The target is a cell wall hydrolase from Burkholderiales: MVLASALLCLALNVYYESRSEPILGQYAVAAVTMNRADGDRSKVCEVVTKPHQFSWTTRRVRRKGDSYTLVKSAAPKDEEAWELAKKVAWQTLHGHKVDVTHGATFYHANYVRPAWSKEFKRSAVIGKHIFYTQT

The starting design is a 64-residue minibinder: SVRALKKRLDDLQQQFFDAPYSGDPKKISILIQILQVLDELAAKGAGMPSLKEAFKKLYEQVKQ

Predicted starting complex, target first:
Amino acid sequence: MVLASALLCLALNVYYESRSEPILGQYAVAAVTMNRADGDRSKVCEVVTKPHQFSWTTRRVRRKGDSYTLVKSAAPKDEEAWELAKKVAWQTLHGHKVDVTHGATFYHANYVRPAWSKEFKRSAVIGKHIFYTQT
Amino acid sequence: SVRALKKRLDDLQQQFFDAPYSGDPKKISILIQILQVLDELAAKGAGMPSLKEAFKKLYEQVKQ
């Protein structure tokens, strides 16, 4: 599966990063992704596939020539979660955009303590994720 | 029941994001119902205090 559309890239990121989170938390991950893309849908796939940004991509996304592809075994298998992730992504790209993270560009799960979180400003806590802006 | 309340919470969240964005009284009413469901869950020992705080902030944002 070629990663060529903002909708596909955003939906995959929501799925893998937040499918076990509350629905509000899924919109939060979508918002962070768009904030890193500076609201530019043409940059969404670059943001999602950038090395070391989202750990799910390390084993599931491959460079093939001039493009990135999702490995076949990584196609979303939870149909309900996948349909919700696509809906969240579509609404984020096309509908009204409420940023429930208040401009966050970083987050981590509440059971980890990244070194950078000491220096960034917490802007939201949603489900198991803690969201930050750079100050 | 806790299970029924969690299903209602999910349904209300989807209704909120499906509705047109605005200061629409329907969006405000949905957020009030979400906060009520979260309070009912808390009374049954299934509270989600950080999620409740997030929805309180969203309520203030939408009310503007």
């Amino acid at each position: 599966m070629v990663l060529a559309s903002a909708l596909l890239c955003l939906a995959l990121n929501v799925y893998y990063e937040s499918r076990s989170e509350p629905i509000l938390g899924q919109y939060a991950v979508a918002a962070v992704t768009m904030n890193r893309a500076d609201g530019d849908r043409s940059k969404v796939c670059e943001v999602v596939t950038k090395p070391h940004q989202f750990s799910w991509t390390t084993r599931r996304v491959r460079r093939k020539g001039d493009s990135y592809t999702l490995v076949k075994s990584a196609a979303p298998k939870d149909e309900e979660a996948w349909e919700l992730a696509k809906k969240v992504a579509w609404q984020t790209l096309h509908g009204h955009k409420v940023d429930v993270t208040h401009g966050a560009t970083f987050y981590h799960a509440n059971y980890v303590r990244p070194a950078w979180s000491k220096e960034f400003k917490r802007s939201a806590v949603i489900g198991k994720h803690i969201f930050y802006t750079q100050t | 029941s806790v299970r029924a309340l969690k299903k209602r919470l999910d349904d209300l969240q989807q209704q909120f994001f499906d509705a047109p964005y605005s200061g629409d009284p329907k969006k405000i009413s949905i957020l009030i119902q979400i906060l009520q469901v979260l309070d009912e869950l808390a009374a049954k020992g299934a509270g989600m205090p950080s999620l409740k705080e997030a929805f309180k902030k969203l309520y203030e944002q939408v009310k503007q």

The site on the target combines helical residues (Ile23, Leu24, Tyr27, Leu84, Lys87, Gln91), a loop from Gly95 to His102, and strand residues around Val125. At the start, binder helix 1 lies against the target's helices, with its Phe17 on target Leu24 and Tyr27 and its Asp18 paired with target Lys87. Binder helix 3 reaches target Leu24, Val100 and Val125.

All structures and outcomes here come from computation, not from measurement. Each mutant is made from, and compared with, the best binder so far, called the incumbent.

## Mutant 1: position 20

Introduced into the binder, proline 20 to valine gives a greatly improved predicted affinity. Pro20, in helix 1, only grazes target His96, whereas Val20 rests on target Val98. Binder Phe17 also gains target Val100, and binder Tyr21 gains target Tyr27 and Gln91. Valine may both supply a hydrophobic contact and relieve a helix constrained by proline. This mutant becomes the incumbent.

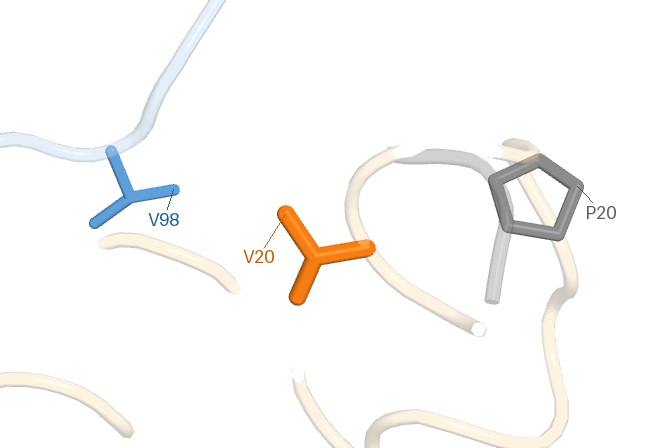
Proline 20 to valine near target Val98, with the old binder overlaid on the new pose, the old side chain gray, the new one orange and target residues blue. These views use one predicted model apiece and draw its polar contacts as dashes; a bond that most other predictions lack is treated as absent in the text.

## Mutant 2: position 50

The serine 50 to asparagine substitution is about neutral for predicted affinity. Both small polar residues sit on target Val125 from helix 3, and the amide finds no new partner. The incumbent stays.

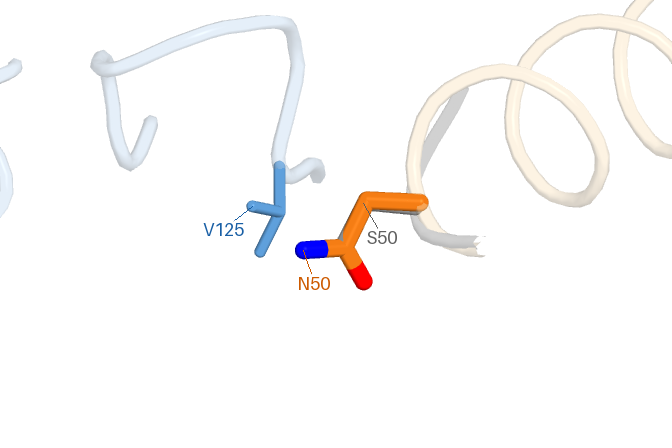
Serine 50 to asparagine beside target Val125.

## Mutant 3: positions 3, 21 and 35

In our computational screen, arginine 3 to glutamate, tyrosine 21 to phenylalanine and leucine 35 to methionine are together predicted to weaken binding greatly. Binder positions 3 and 35 have no stable target contact before or after. The pose shifts, and residue 21 leaves target Tyr27, Gly95 and His96 for Leu84 and Lys87, keeping Gln91. Leaving the loop may matter, but no single edit can be blamed. All three are dropped.

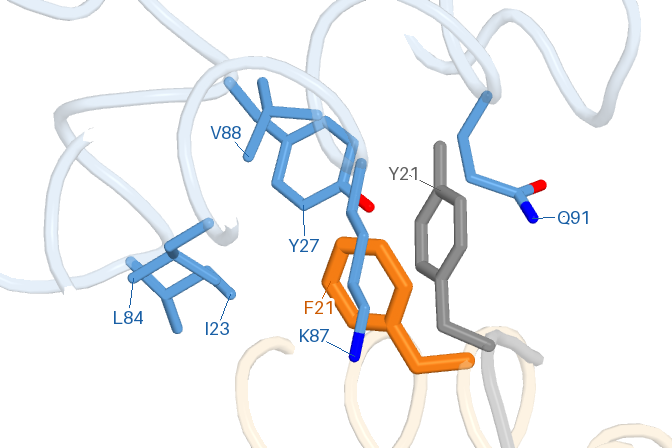
Tyrosine 21 to phenylalanine near target Tyr27, Leu84, Lys87 and Gln91, with the old binder overlaid on the new pose.

## Mutant 4: position 14

Changing glutamine 14 to isoleucine improves the modelled affinity. In helix 1, Gln14 touches target Ile23 and Leu84, while Ile14 touches only Ile23. A nonpolar side chain probably suits this hydrophobic neighbour better than an amide does, even with fewer partners. The edit joins Val20 in the incumbent.

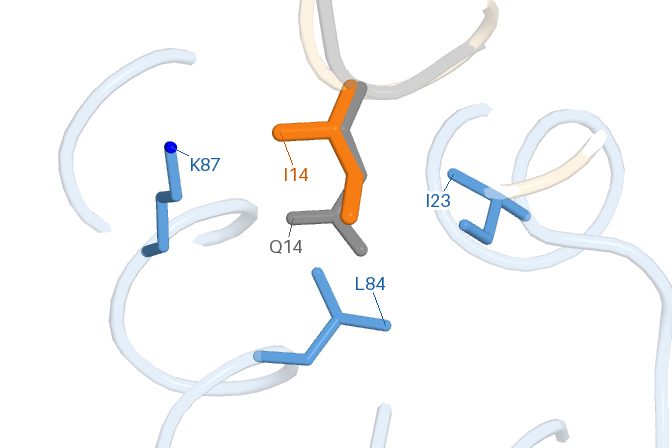
Glutamine 14 to isoleucine with target Ile23, Leu84 and Lys87.

## Mutant 5: positions 13, 21 and 61

The combination of glutamine 13 to aspartate, tyrosine 21 to histidine and glutamine 61 to lysine sharply reduces predicted affinity. In the incumbent, Gln13 lies on target Ile23 and hydrogen-bonds to the target's Leu24 backbone. Binder Tyr21 meets target Tyr27, Gln91, Gly95 and Lys97, while binder Gln61 only skims the loop. The mutant cannot be placed reliably, so its contacts are unknown, though aspartate may be unable to replace glutamine's hydrogen bond. The incumbent stays.

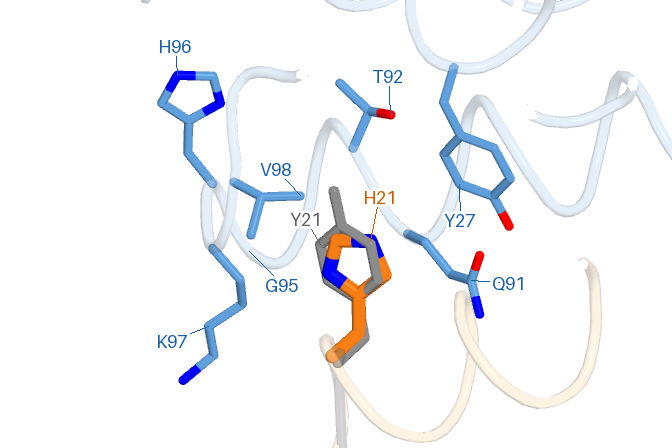
Tyrosine 21 to histidine near target Tyr27, Gln91 and Gly95 to Val98, with the mutant overlaid on the earlier pose.

## Mutant 6: position 57

Lysine 57 to arginine is predicted to leave binding essentially unchanged. Lys57, in helix 3, brushes target His102 and Ser123. Arg57 lies against His102 and hydrogen-bonds to it and to the Ser123 backbone. These bonds may only repay the cost of displacing water, and the edit is not kept.

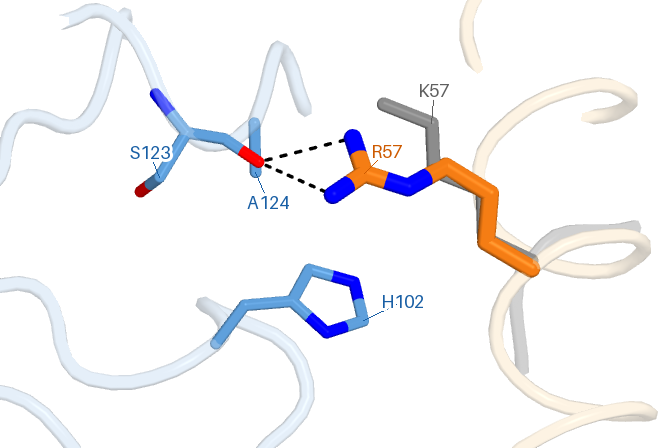
Lysine 57 to arginine with target His102, Ser123 and Ala124.

## Mutant 7: position 50

Introduced into the binder that now carries Ile14, serine 50 to asparagine roughly conserves predicted affinity. Either residue again contacts target Val125, and Ser50 stays.

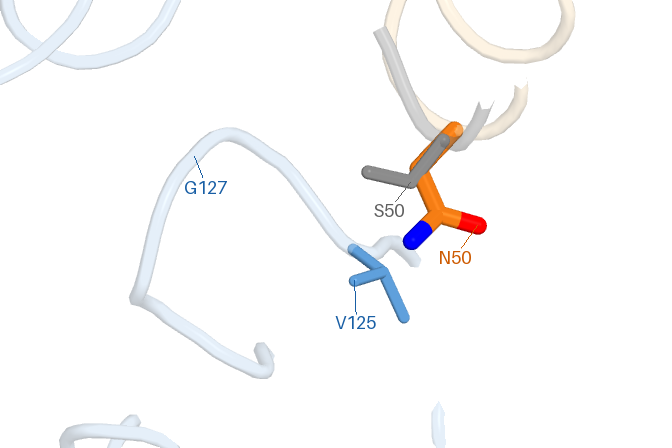
Serine 50 to asparagine near target Val125 and Gly127.

## Mutant 8: position 55

The phenylalanine 55 to leucine substitution reduces computed affinity. Both side chains reach from helix 3 to target Leu24, but the smaller leucine probably covers it less fully than the ring does. Phe55 stays.

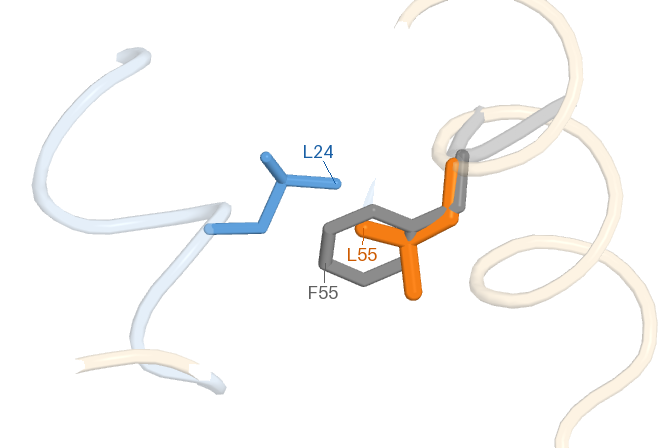
Phenylalanine 55 to leucine against target Leu24.

## Mutant 9: position 48

In our screen, methionine 48 to glutamate is predicted to leave binding about the same. This binder loop position has no lasting target contact with either residue. Binder Leu58 loses its contact with target Val98, at no evident cost. The incumbent stays.

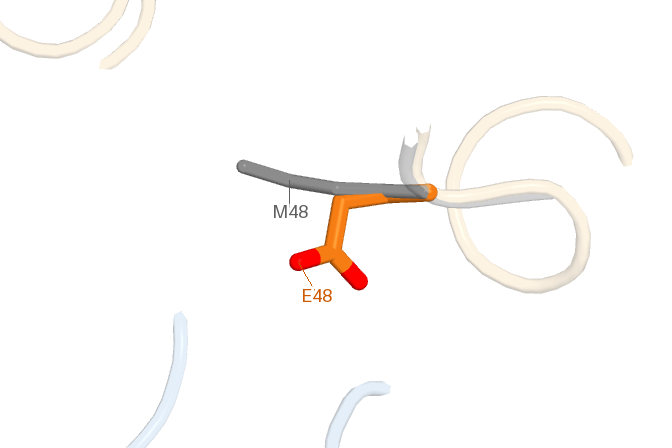
Methionine 48 to glutamate, with no target residue close enough to draw.

## Mutant 10: positions 20, 26 and 31

Introduced together, valine 20 to proline, lysine 26 to alanine and leucine 31 to alanine severely compromise predicted affinity. Residue 20 trades target Val98 for glancing contact with Gly95 and His96, and binder Tyr21 loses target Tyr27, Gln91 and Gly95. New contacts from binder Ile14 and Leu58 do not compensate. The reversal of mutant 1 points to proline, although the helix 2 alanines, which lack steady target contacts, could affect the fold. None is kept.

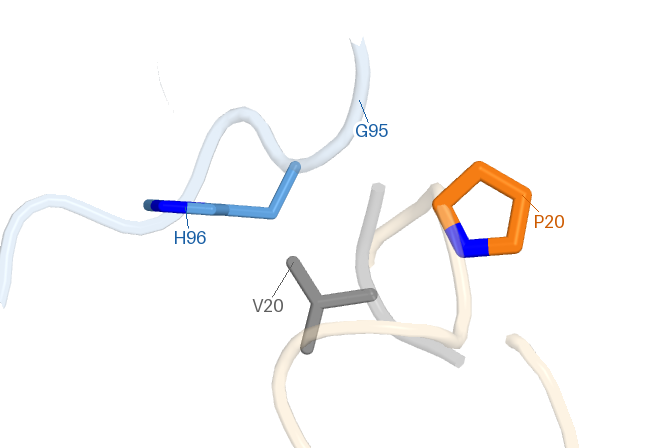
Valine 20 to proline near target Gly95 and His96, with the old binder overlaid on the new pose.

## Mutant 11: position 18

The aspartate 18 to glutamine substitution lowers predicted affinity. Gln18 keeps the hydrogen bond to target Gln91 but, being uncharged, loses the salt bridge to target Lys87. Binder Leu58 also leaves target Val98, but that is tolerated in mutant 9, so the lost charge pair is the likelier cause. Asp18 stays.

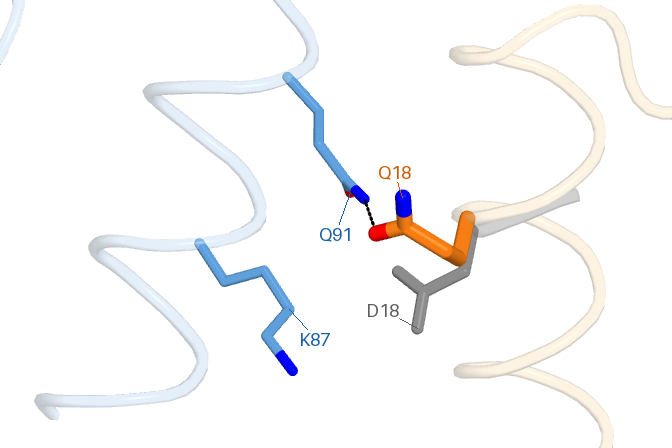
Aspartate 18 to glutamine with target Lys87 and Gln91.

## Mutant 12: position 50

Serine 50 to phenylalanine is predicted to weaken binding. Phe50 still touches target Val125, and binder Leu58 loses target Val98, which does not clearly explain the result. Since asparagine is tolerated, the ring may simply be too bulky. The edit is dropped.

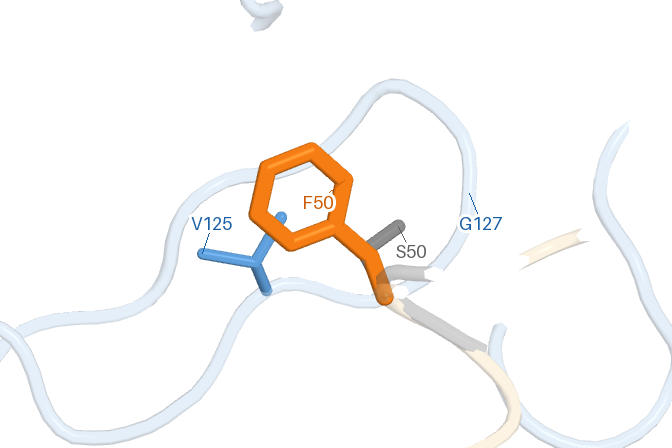
Serine 50 to phenylalanine near target Val125 and Gly127.

## Mutant 13: positions 13, 14 and 21

A binder carrying glutamine 13 to arginine, isoleucine 14 to leucine and tyrosine 21 to phenylalanine has a much lower modelled affinity. The original residues engage target Ile23, Leu24 and the surface around Gln91. No dependable pose emerges for the mutant, so contacts cannot separate the edits' effects. The incumbent stays.

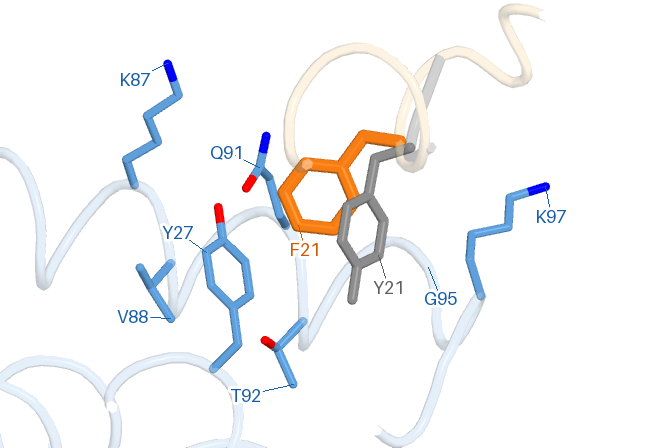
Tyrosine 21 to phenylalanine near target Tyr27, Gln91, Gly95 and Lys97, with the mutant overlaid on the earlier pose.

## Mutant 14: positions 18, 21 and 57

The combination of aspartate 18 to tyrosine, tyrosine 21 to histidine and lysine 57 to aspartate greatly reduces predicted affinity. Tyr18 leans on target Gln91 without the former salt bridge or hydrogen bond. His21 hydrogen-bonds to the target backbone at Gln91 and His96, and Asp57 to target His102, while binder Ser50 and Leu58 lose target Val125 and Val98, respectively. The new bonds apparently cannot offset the losses, which include the charge pair implicated in mutant 11. None of the edits is kept.

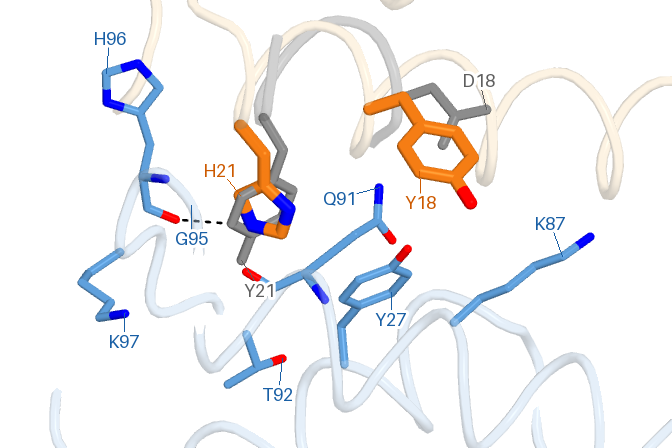
Tyrosine 21 to histidine and aspartate 18 to tyrosine near target Tyr27, Lys87, Gln91 and His96.

## Mutant 15: position 55

In our screen, phenylalanine 55 to tyrosine is predicted to weaken binding. The ring still meets target Leu24, while binder Leu58 loses target Val98. A hydroxyl is plausibly unwelcome in this nonpolar contact. Phe55 stays.

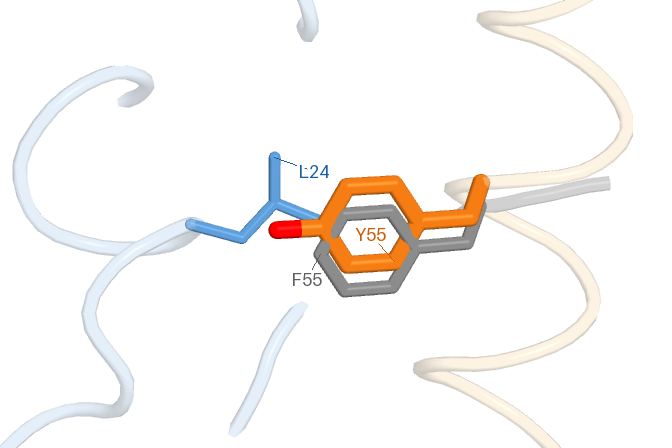
Phenylalanine 55 to tyrosine against target Leu24.

## Mutant 16: positions 21, 22 and 61

Introduced together, tyrosine 21 to alanine, serine 22 to alanine and glutamine 61 to methionine improve predicted affinity. Ala21 gives up most of the ring's contacts but keeps target Gln91 and forms a backbone-to-backbone hydrogen bond with target His96, which Ala22 just brushes. Met61 settles on target Val98 and His102, which glutamine only skims, and binder Phe16 also gains Val98.

A small residue 21 may let the loop fit closer while methionine adds hydrophobic cover, but no edit is tested alone. All three enter the incumbent.

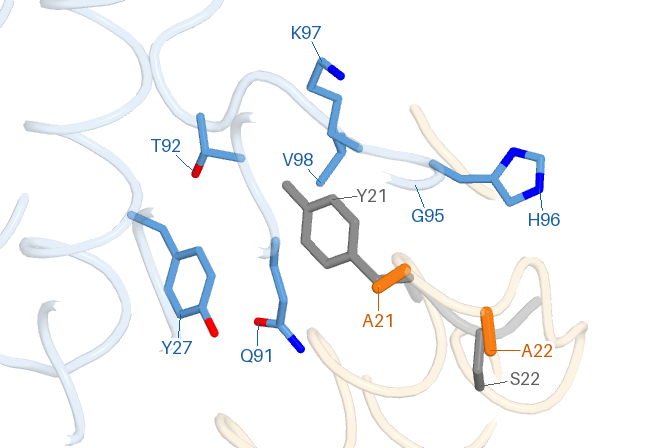
Tyrosine 21 to alanine and serine 22 to alanine near target Tyr27, Gln91, His96 and Val98.

## Mutant 17: position 17

The phenylalanine 17 to leucine substitution sharply reduces computed affinity. Phe17 spans target Leu24, Tyr27 and Val100, whereas Leu17 reaches only Tyr27. Binder Phe16 loses target Val98, although binder Leu58 gains target Leu24. Leucine seems too small to bridge the target's helix and loop, and Phe17 stays.

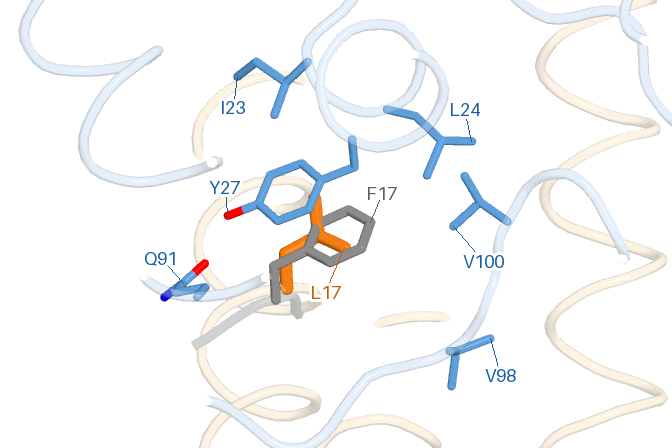
Phenylalanine 17 to leucine among target Leu24, Tyr27, Val98 and Val100.

## The resulting design

The best design overall is mutant 16: SVRALKKRLDDLQIQFFDAVAAGDPKKISILIQILQVLDELAAKGAGMPSLKEAFKKLYEMVKQ

It differs from the start by Ile14, Val20, Ala21, Ala22 and Met61. Its interface is modelled with confidence, and its predicted binding is far better than the starting design's.

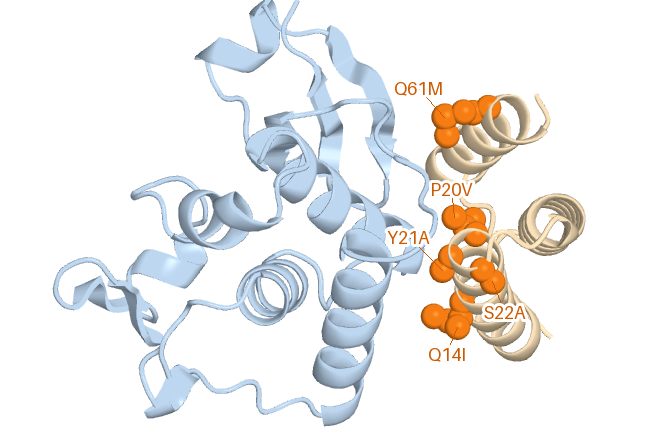
The final complex, with the target pale blue, the binder pale orange and side chains that differ from the start as orange spheres.

## What the target wants

The predictions favor hydrophobic cover over two target patches, Ile23, Leu24 and Tyr27 on one side and Val98 and Val100 on the other. Binder Phe17 links them and does far better than leucine. Single edits also favor valine over proline at binder position 20, isoleucine over glutamine at 14, and phenylalanine over leucine or tyrosine at 55. Alanines at 21 and 22 with methionine at 61 are favored as a set.

Among polar contacts, the predictions favor a negative charge at binder position 18, facing target Lys87. Binder Gln13, which bonds to the target's Leu24 backbone, looks worth keeping, though it is changed only alongside other edits. Extra hydrogen bonds from binder position 57 bring no clear gain.

In the binder, the predictions argue against proline at 20, a smaller side chain at 17 or 55, an uncharged residue at 18 and a bulky ring at 50. Phenylalanine and histidine at 21 are also suspect, on the evidence of combined edits only.